# Reshaping a minibinder for SlmA

The target is nucleoid occlusion factor SlmA from Sutterella sp. AM11-39.

Target sequence: MNFQTLSRRSLFLRENNMSEETKPARRQYRRTTERRQEILVAVVQLLSDPDSTGVTTKDIARYLGLADGALYRHFSGKAEILQELIGFCDDSFERMFDEINAEAEVTMVTRAMVKARALLLFAEANCGLTRLLTGEALSSEGQQVREAMLACLEKAEKALCSSLQLAVVQREVPNSEDPAVRARLIMSYVQGRWARFVASGFEEKPTADWPQAQAVLFGGLLAS

Starting binder: EDLLDKFEEVLDEADEVGDNSDDDDKLFFRILERLLRDNFKDGDNTLYLYFWIDVLRVLLKSQ

Predicted starting complex, target first:
Amino acid sequence: MNFQTLSRRSLFLRENNMSEETKPARRQYRRTTERRQEILVAVVQLLSDPDSTGVTTKDIARYLGLADGALYRHFSGKAEILQELIGFCDDSFERMFDEINAEAEVTMVTRAMVKARALLLFAEANCGLTRLLTGEALSSEGQQVREAMLACLEKAEKALCSSLQLAVVQREVPNSEDPAVRARLIMSYVQGRWARFVASGFEEKPTADWPQAQAVLFGGLLAS
Amino acid sequence: EDLLDKFEEVLDEADEVGDNSDDDDKLFFRILERLLRDNFKDGDNTLYLYFWIDVLRVLLKSQ
């Protein structure tokens, strides 16, 4: 297929030609960065196998066609790889929530609903990352990994809470609303659906029954 | 690898679905599309594009 059409995407790329200034250090840094990204993607792919019991550095090297030990040129070990993947999830959620917060035409309650749905959709599309965020792939030497995961989850819960707090301030909902408790309940639901998704071998979709679940989780906050 | 082609395929799938979705689906699709276009425009963060384009596809199929 050869449809070289002048799409908005193609025209955009021509108008925004990326700089490619070359330097010996920059050239080597870019090659190292590409390999690190390949390793991260490989780990996610391996975690996405419902029959997998875990991921070892040997598994990763084999998946990529690399010699044993080649990974250590890029990462100090599995813990660093997992920490970087959790950091990616954290950054991804932050970027998505920022876009939701920037949407001018929606209520603050709607922001909270869209944020919760984004977490469910992200998990459904990225089962390997969901497996990581549920803690299943963590090891005993992974204290820093667990702390990164918990910080990521707490930040997402606070983002939900912030939208609900604004809903109270802007009088979308009664002053009797408790945003912190509601955010905790919503996040508990999200994490529960993540856990079932993983435990079911990625069969019980996190978004299943979302309209009905949303009505319960946000009960009393929706205008008819 | 072909992230641009993948994104354009998803946009075509969205056009074929039309506006059969409710307002919440349309809102979320608009937010995701804007986010993804901005990341292509900046020409960085391949991992972000790699994982979030699939989110959009899941949204369309969950219709």

All structures here, and the effect of every swap, are computed predictions rather than measurements.

## Packing along the binder's second and third helices

Problem: Binder Val55 rests against target Leu121, Phe122 and Ala125, and binder Val58 against Glu124 and Ala125. What does V55Y+V58Y do?

Solution: It is predicted to impair binding severely, so the starting design remains the current lead. The binder shifts, Tyr55 loses target Phe122, and Tyr58 finds no lasting partner. One or both rings are probably too bulky for the valines' places.

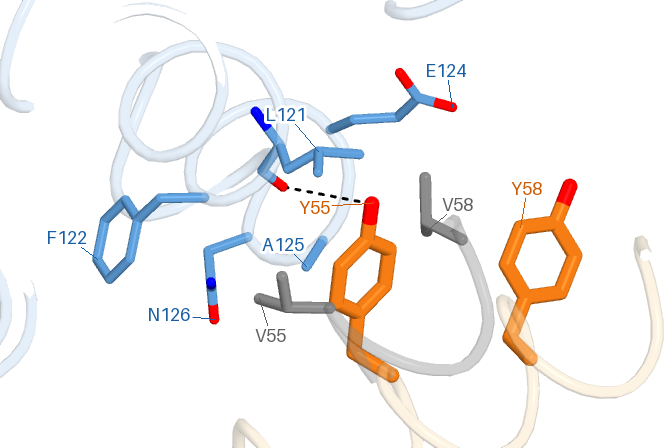
V55Y+V58Y by target Leu121, Phe122, Glu124 and Ala125, with old side chains gray, new ones orange and target residues blue. The close-ups each come from a single predicted structure, whose polar contacts are dashed; the text goes by what most predictions agree on, which may be fewer bonds.

Problem: Binder Phe51 touches target Val44, Phe88, Asn126 and Leu129, with a backbone hydrogen bond to Asn126, while binder Ser62 grazes Arg117. How does F51I+S62Q fare?

Solution: This variant is predicted to improve binding and becomes the current lead. In a shifted pose, Ile51 trades target Val44 for Phe122, and Gln62 hydrogen-bonds to target Thr207, though bonds to Gln45, Ser92 and Asn126 disappear. Compact isoleucine may seat better in this largely hydrophobic patch, but either swap could be responsible.

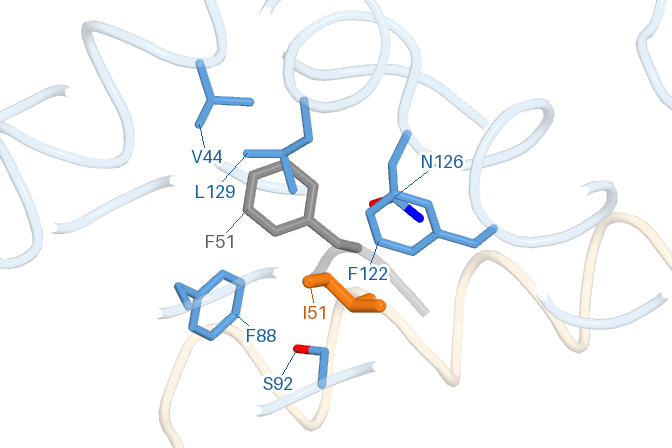
F51I among target Val44, Phe88, Phe122, Asn126 and Leu129.

Problem: Binder Leu35 lies across target Arg95, Met96 and Glu99, and binder Asp2 has no regular partner. What follows from D2Q+L35F?

Solution: Predicted binding is essentially unchanged, and neither swap is kept. Phe35 touches the same residues as the pose adjusts, and Gln2 stays free. Position 35 apparently has room for a larger hydrophobic group.

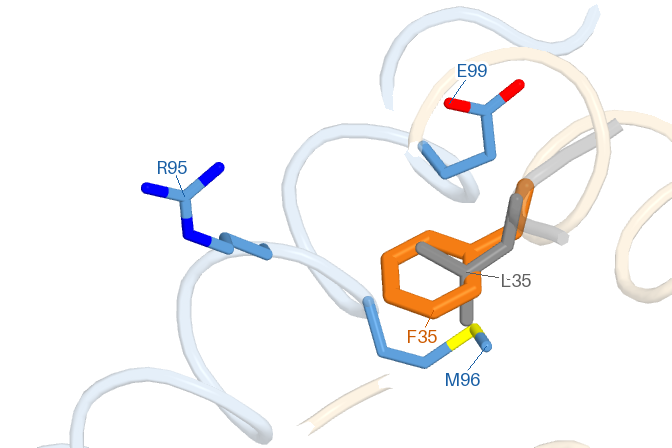
L35F beside target Arg95, Met96 and Glu99.

Problem: Binder Tyr48 contacts target Phe88, Asp91, Ser92 and Arg95, hydrogen-bonding to Asp91. Binder Asp54 brushes target Met1 and Ala125, and binder Glu33 is unengaged. What about E33S+Y48L+D54N?

Solution: Together they are predicted to improve binding, and all are carried forward. Leu48 keeps only target Ser92 and Arg95, Asn54 settles on Ala125 and hydrogen-bonds to Asn126, and Ser33 stays free. Binder Trp52 also gains a bond to the backbone of target Ser92. A neutral amide at 54 may be easier to bury than a carboxylate, though its share cannot be separated out.

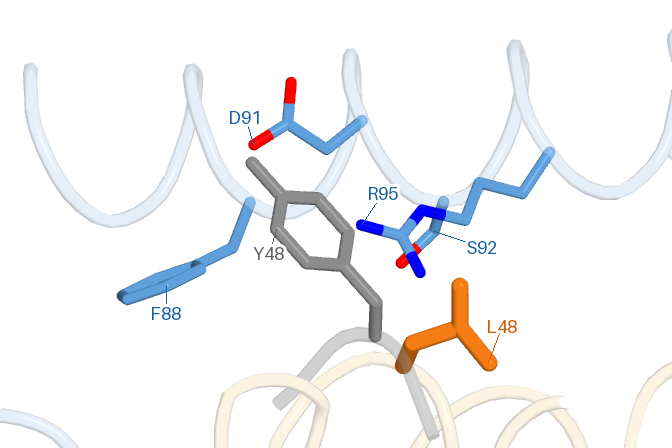
Y48L near target Phe88, Asp91, Ser92 and Arg95.

Problem: Binder Tyr50 touches target Phe3 and Leu6, while binder Trp52 spans Ser92, Met96, Ala118 and Phe122. Does Y50E+W52L matter?

Solution: It makes little predicted difference, and the current lead stays. Glu50 retains target Phe3, and Leu52 retains only Met96, without the hydrogen bond. New packing elsewhere, including binder Leu48 against target Phe88, may compensate.

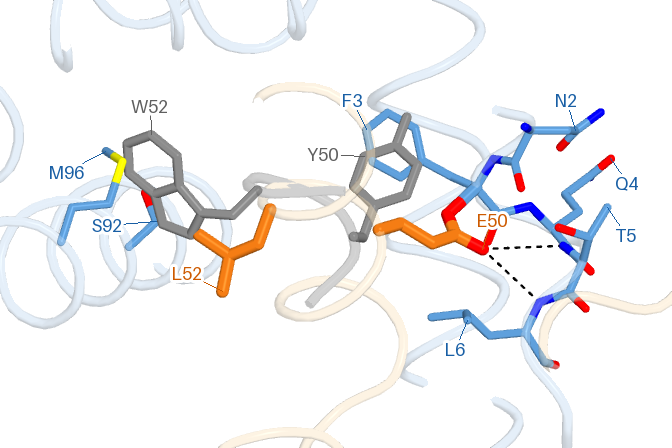
Y50E+W52L with target Phe3, Leu6, Ser92 and Met96.

Problem: Binder Trp52 hydrogen-bonds to target Ser92, binder Asn54 does so to Asn126, and binder Leu59 leans on Leu121. What happens with W52L+N54W+L59N?

Solution: The combination is predicted to impair binding greatly and is discarded. The binder cannot be placed reliably, leaving no contacts to interpret. Since W52L is tolerated alongside Y50E, suspicion falls on bulk at 54, polarity at 59, or the accumulated changes.

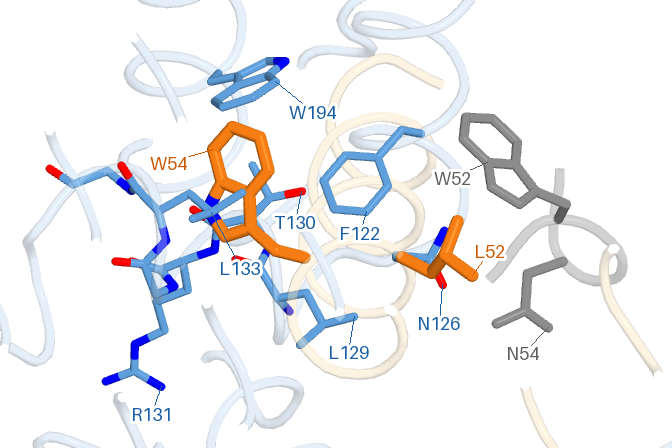
W52L+N54W overlaid on the current lead's pose, near target Phe122, Asn126 and Leu129.

## Around target Glu99

Problem: Binder Leu4 touches target Arg9, and binder Asp38 sits near the similarly charged target Glu99. What is the effect of L4E+D38K?

Solution: The pair is predicted to improve binding and becomes the current lead. Lys38 lies against target Glu99 and forms a salt bridge, while Glu4 has no lasting contact. The pose shifts, bringing binder Ile53 onto target Leu11. Turning repulsion into attraction is the likeliest explanation, although D38K is not tested alone.

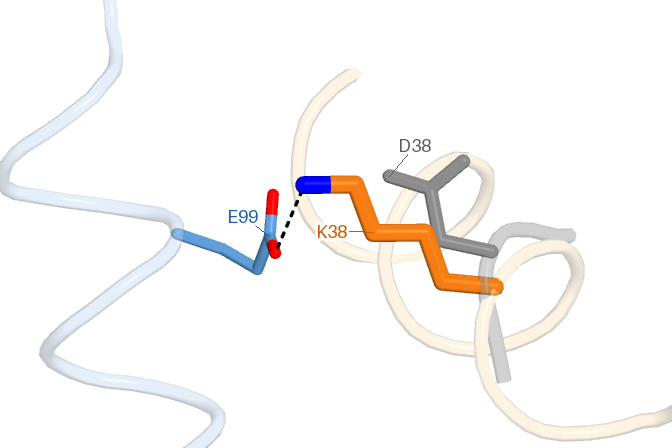
D38K next to target Glu99.

Problem: Binder Leu35 covers target Arg95, Met96 and Glu99, binder Asn54 meets Ala125 and Asn126, and binder Leu56 has no target partner. How does L35M+N54F+L56S compare?

Solution: This variant is predicted to impair binding sharply and is dropped. Met35 preserves leucine's contacts, but the binder moves and Phe54 turns to target Phe3 and Leu6. Losing the bond to target Asn126 may be costly, and serine at 56 could weaken the binder's own fold.

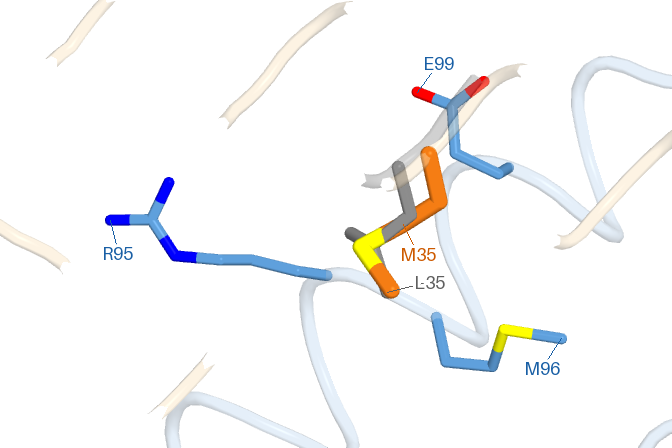
L35M against target Arg95, Met96 and Glu99.

## The patch around target Met96 and Phe122

Problem: Binder Leu48 touches target Ser92 and Arg95, and binder Val55 touches Leu121 and Ala125. What does L48M+V55Y bring?

Solution: It is predicted to impair binding, so the current lead holds. Met48 adds target Phe88 and Asp91, while Tyr55 reaches Met96, Leu121 and Phe122 and hydrogen-bonds to the Ala118 backbone. Binder Ile51, however, loses target Phe122. The tyrosine may make its contacts at its neighbors' expense.

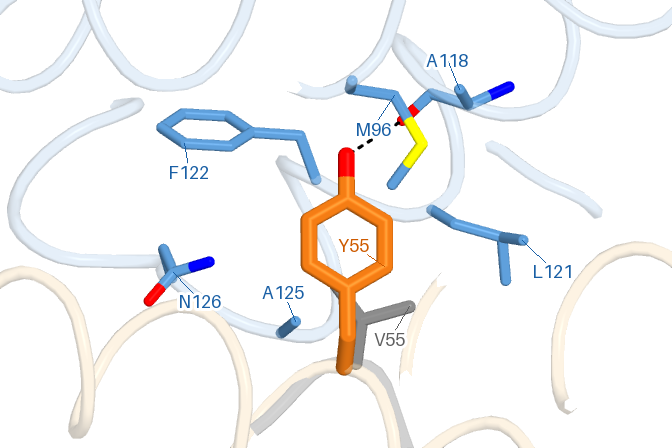
V55Y amid target Met96, Ala118, Leu121 and Phe122.

Problem: Binder Trp52 contacts target Ser92, Met96 and Phe122 and bonds to the Ser92 backbone, whereas binder Phe40 is off the interface. What comes of F40Y+W52F?

Solution: Binding is predicted to stay about level, and the swaps are left behind. Tyr40 remains unengaged, and Phe52 rests on target Ser92, Arg95 and Met96. Its ring cannot donate a hydrogen bond, which again suggests that tryptophan's bond is dispensable.

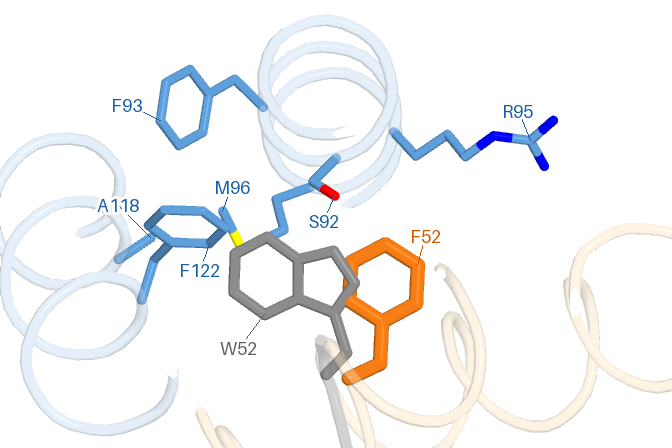
W52F beside target Ser92, Arg95, Met96 and Phe122.

Problem: With binder Trp52 on those same partners and binder Val55 on target Leu121 and Ala125, how does W52F+V55I perform?

Solution: No real change is predicted, and the current lead is retained. In a shifted pose, Phe52 again meets target Ser92, Arg95 and Met96, while Ile55 adds Met96 and Phe122. Position 55 seems to accommodate a slightly longer branched chain more readily than a tyrosine ring.

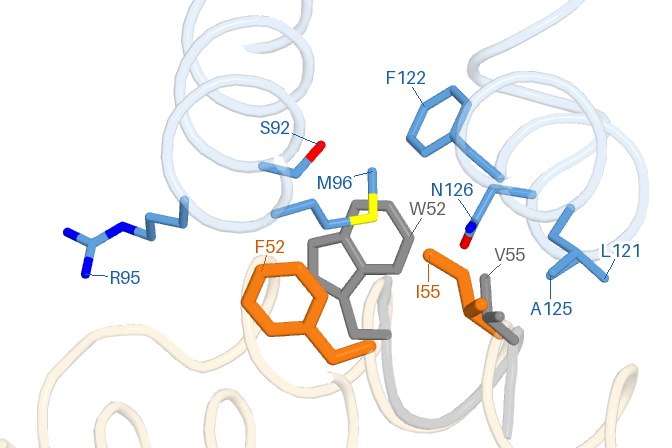
W52F+V55I with target Ser92, Met96, Leu121, Phe122 and Ala125.

Problem: Binder Arg34 forms salt bridges with target Glu99 and Glu103 and bonds to the Glu99 backbone. Binder Val55 sits on target Leu121 and Ala125. Where does R34L+V55D take the design?

Solution: These swaps are predicted to impair binding drastically and are rejected. No dependable pose emerges. Removing the salt bridges and pressing a charge against a hydrophobic surface are both plausible causes.

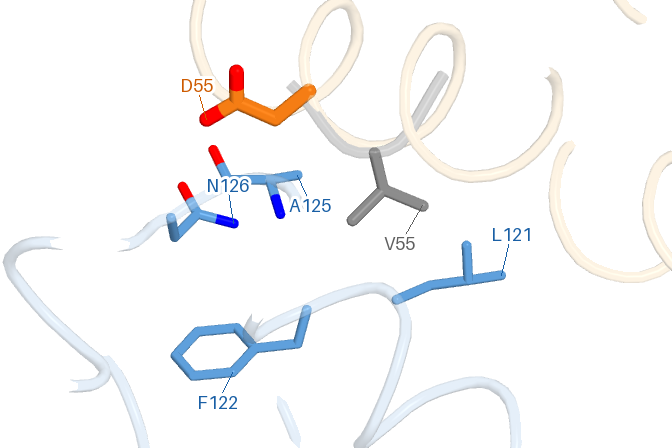
V55D overlaid on the current lead's pose, by target Leu121, Phe122 and Ala125.

## The target's N-terminus

Problem: Lys6 and Val10, on the binder's first helix, make no consistent target contact. What does K6D+V10W change?

Solution: Predicted binding hardly moves, and neither swap is adopted. Asp6 stays free, Trp10 reaches target Phe3, and binder Phe7 meets target Leu6. Extra packing at this edge appears to add little.

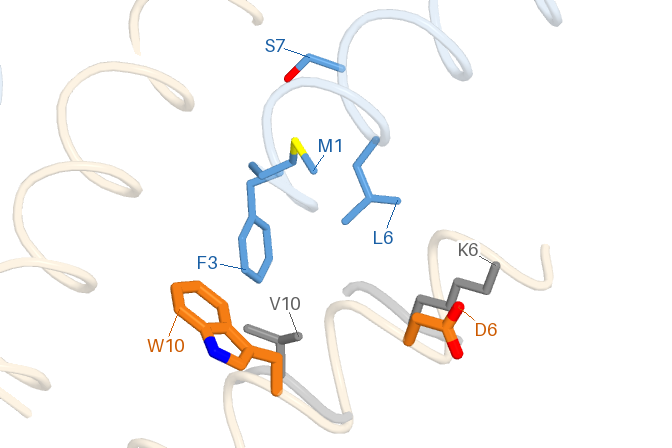
K6D+V10W near target Met1, Phe3, Leu6 and Ser7.

## Where the second helix meets target Glu103 and Arg117

Problem: Binder Ile31 nestles against target Glu99, Ile100 and Glu103, and binder Val58 against Glu124 and Ala125. What results from I31Q+V58R?

Solution: The variant is predicted to impair binding and is set aside. Gln31 keeps only target Ile100. Arg58 gains a salt bridge and a backbone hydrogen bond with target Glu124, but approaches the positive Lys205. Lost packing at 31, or this repulsion, may outweigh the new bonds.

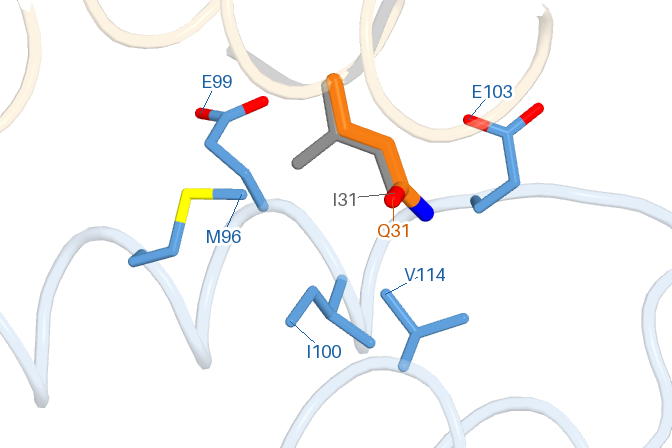
I31Q among target Glu99, Ile100 and Glu103.

Problem: Binder Arg30 forms a salt bridge with target Glu103, and binder Leu49 only skims target Leu11. How does R30I+L49Y turn out?

Solution: The pair is predicted to impair binding, leaving the current lead in place. The pose shifts, Ile30 scarcely reaches target Glu103, and Tyr49 has no stable partner. The missing salt bridge is the probable cost.

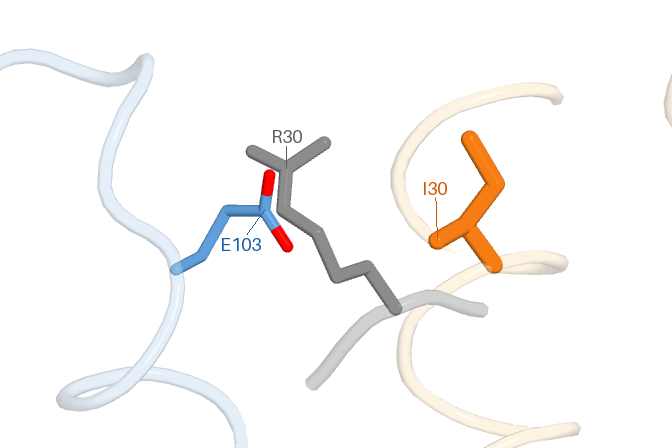
R30I next to target Glu103.

Problem: Binder Leu35 lies on target Arg95, Met96 and Glu99, while binder Val10 lacks a target partner. What does V10D+L35E do?

Solution: It is predicted to impair binding and is not kept. Asp10 stays free, and Glu35 keeps leucine's neighbors but brings negative charge close to target Glu99. That repulsion may be to blame, even though the shifted pose lets binder Asp44 pair with target Arg95.

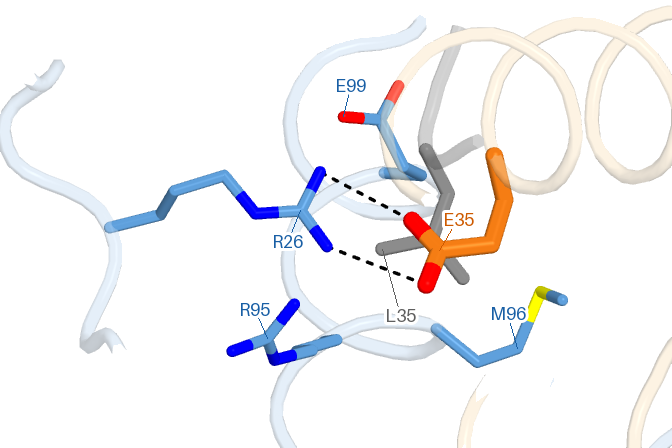
L35E beside target Arg95, Met96 and Glu99.

Problem: Binder Phe28 covers target Val114, Ala118 and Leu121, and binder Arg57 touches target Phe3. What is the effect of F28L+R57E?

Solution: Binding is predicted to remain much the same, and the current lead stands. Leu28 exchanges phenylalanine's partners for target Arg117, while Glu57 still touches Phe3. Gains elsewhere, such as binder Ile31 against target Met96, may offset the lost packing.

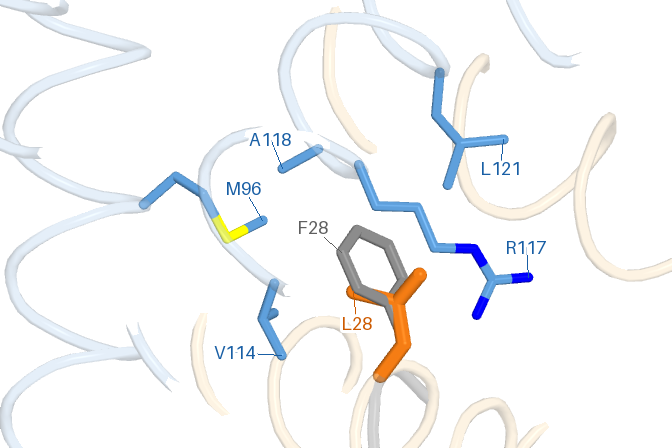
F28L with target Val114, Arg117, Ala118 and Leu121.

## The whole interface

The best design carries L4E+E33S+D38K+Y48L+F51I+D54N+S62Q, a set predicted to improve binding greatly over the start, with a confidently modelled interface.

Final binder: EDLEDKFEEVLDEADEVGDNSDDDDKLFFRILSRLLRKNFKDGDNTLLLYIWINVLRVLLKQQ

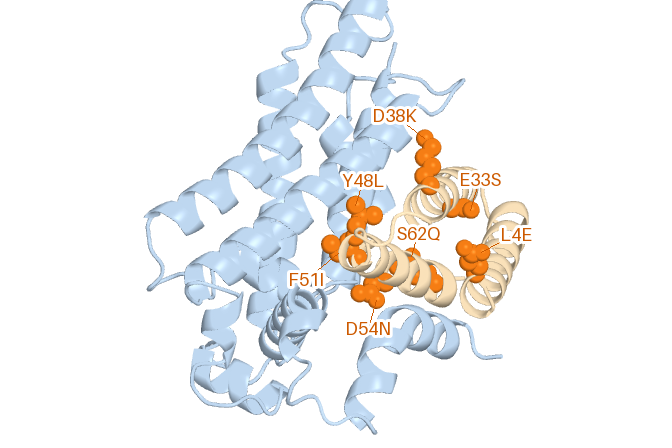
The final complex, with the target pale blue, the binder pale orange and side chains that differ from the start as orange spheres.

On the binder's second helix, the predictions favor positive side chains at 30, 34 and 38, facing target Glu99 and Glu103. Between them, they favor hydrophobic residues: isoleucine at 31, and leucine or phenylalanine at 35. Variants that remove either arginine, or put glutamine at 31 or glutamate at 35, have weaker predicted binding.

On the third helix, they favor compact hydrophobic side chains against the target surface running from Ser92 to Leu121, Phe122 and Ala125: binder Leu48, Ile51, valine or isoleucine at 55, and Val58. Binder Asn54 supplies a hydrogen bond to target Asn126. Large rings at 54, 55 or 58 and charges at 55 or 58 appear only in variants predicted to impair binding, so they look best avoided. By contrast, binder positions 28 and 52 tolerate smaller hydrophobic residues.

Because every variant combines swaps, these preferences are inferences. Taken together, the predictions favor matching charge and side-chain size over simply adding contacts.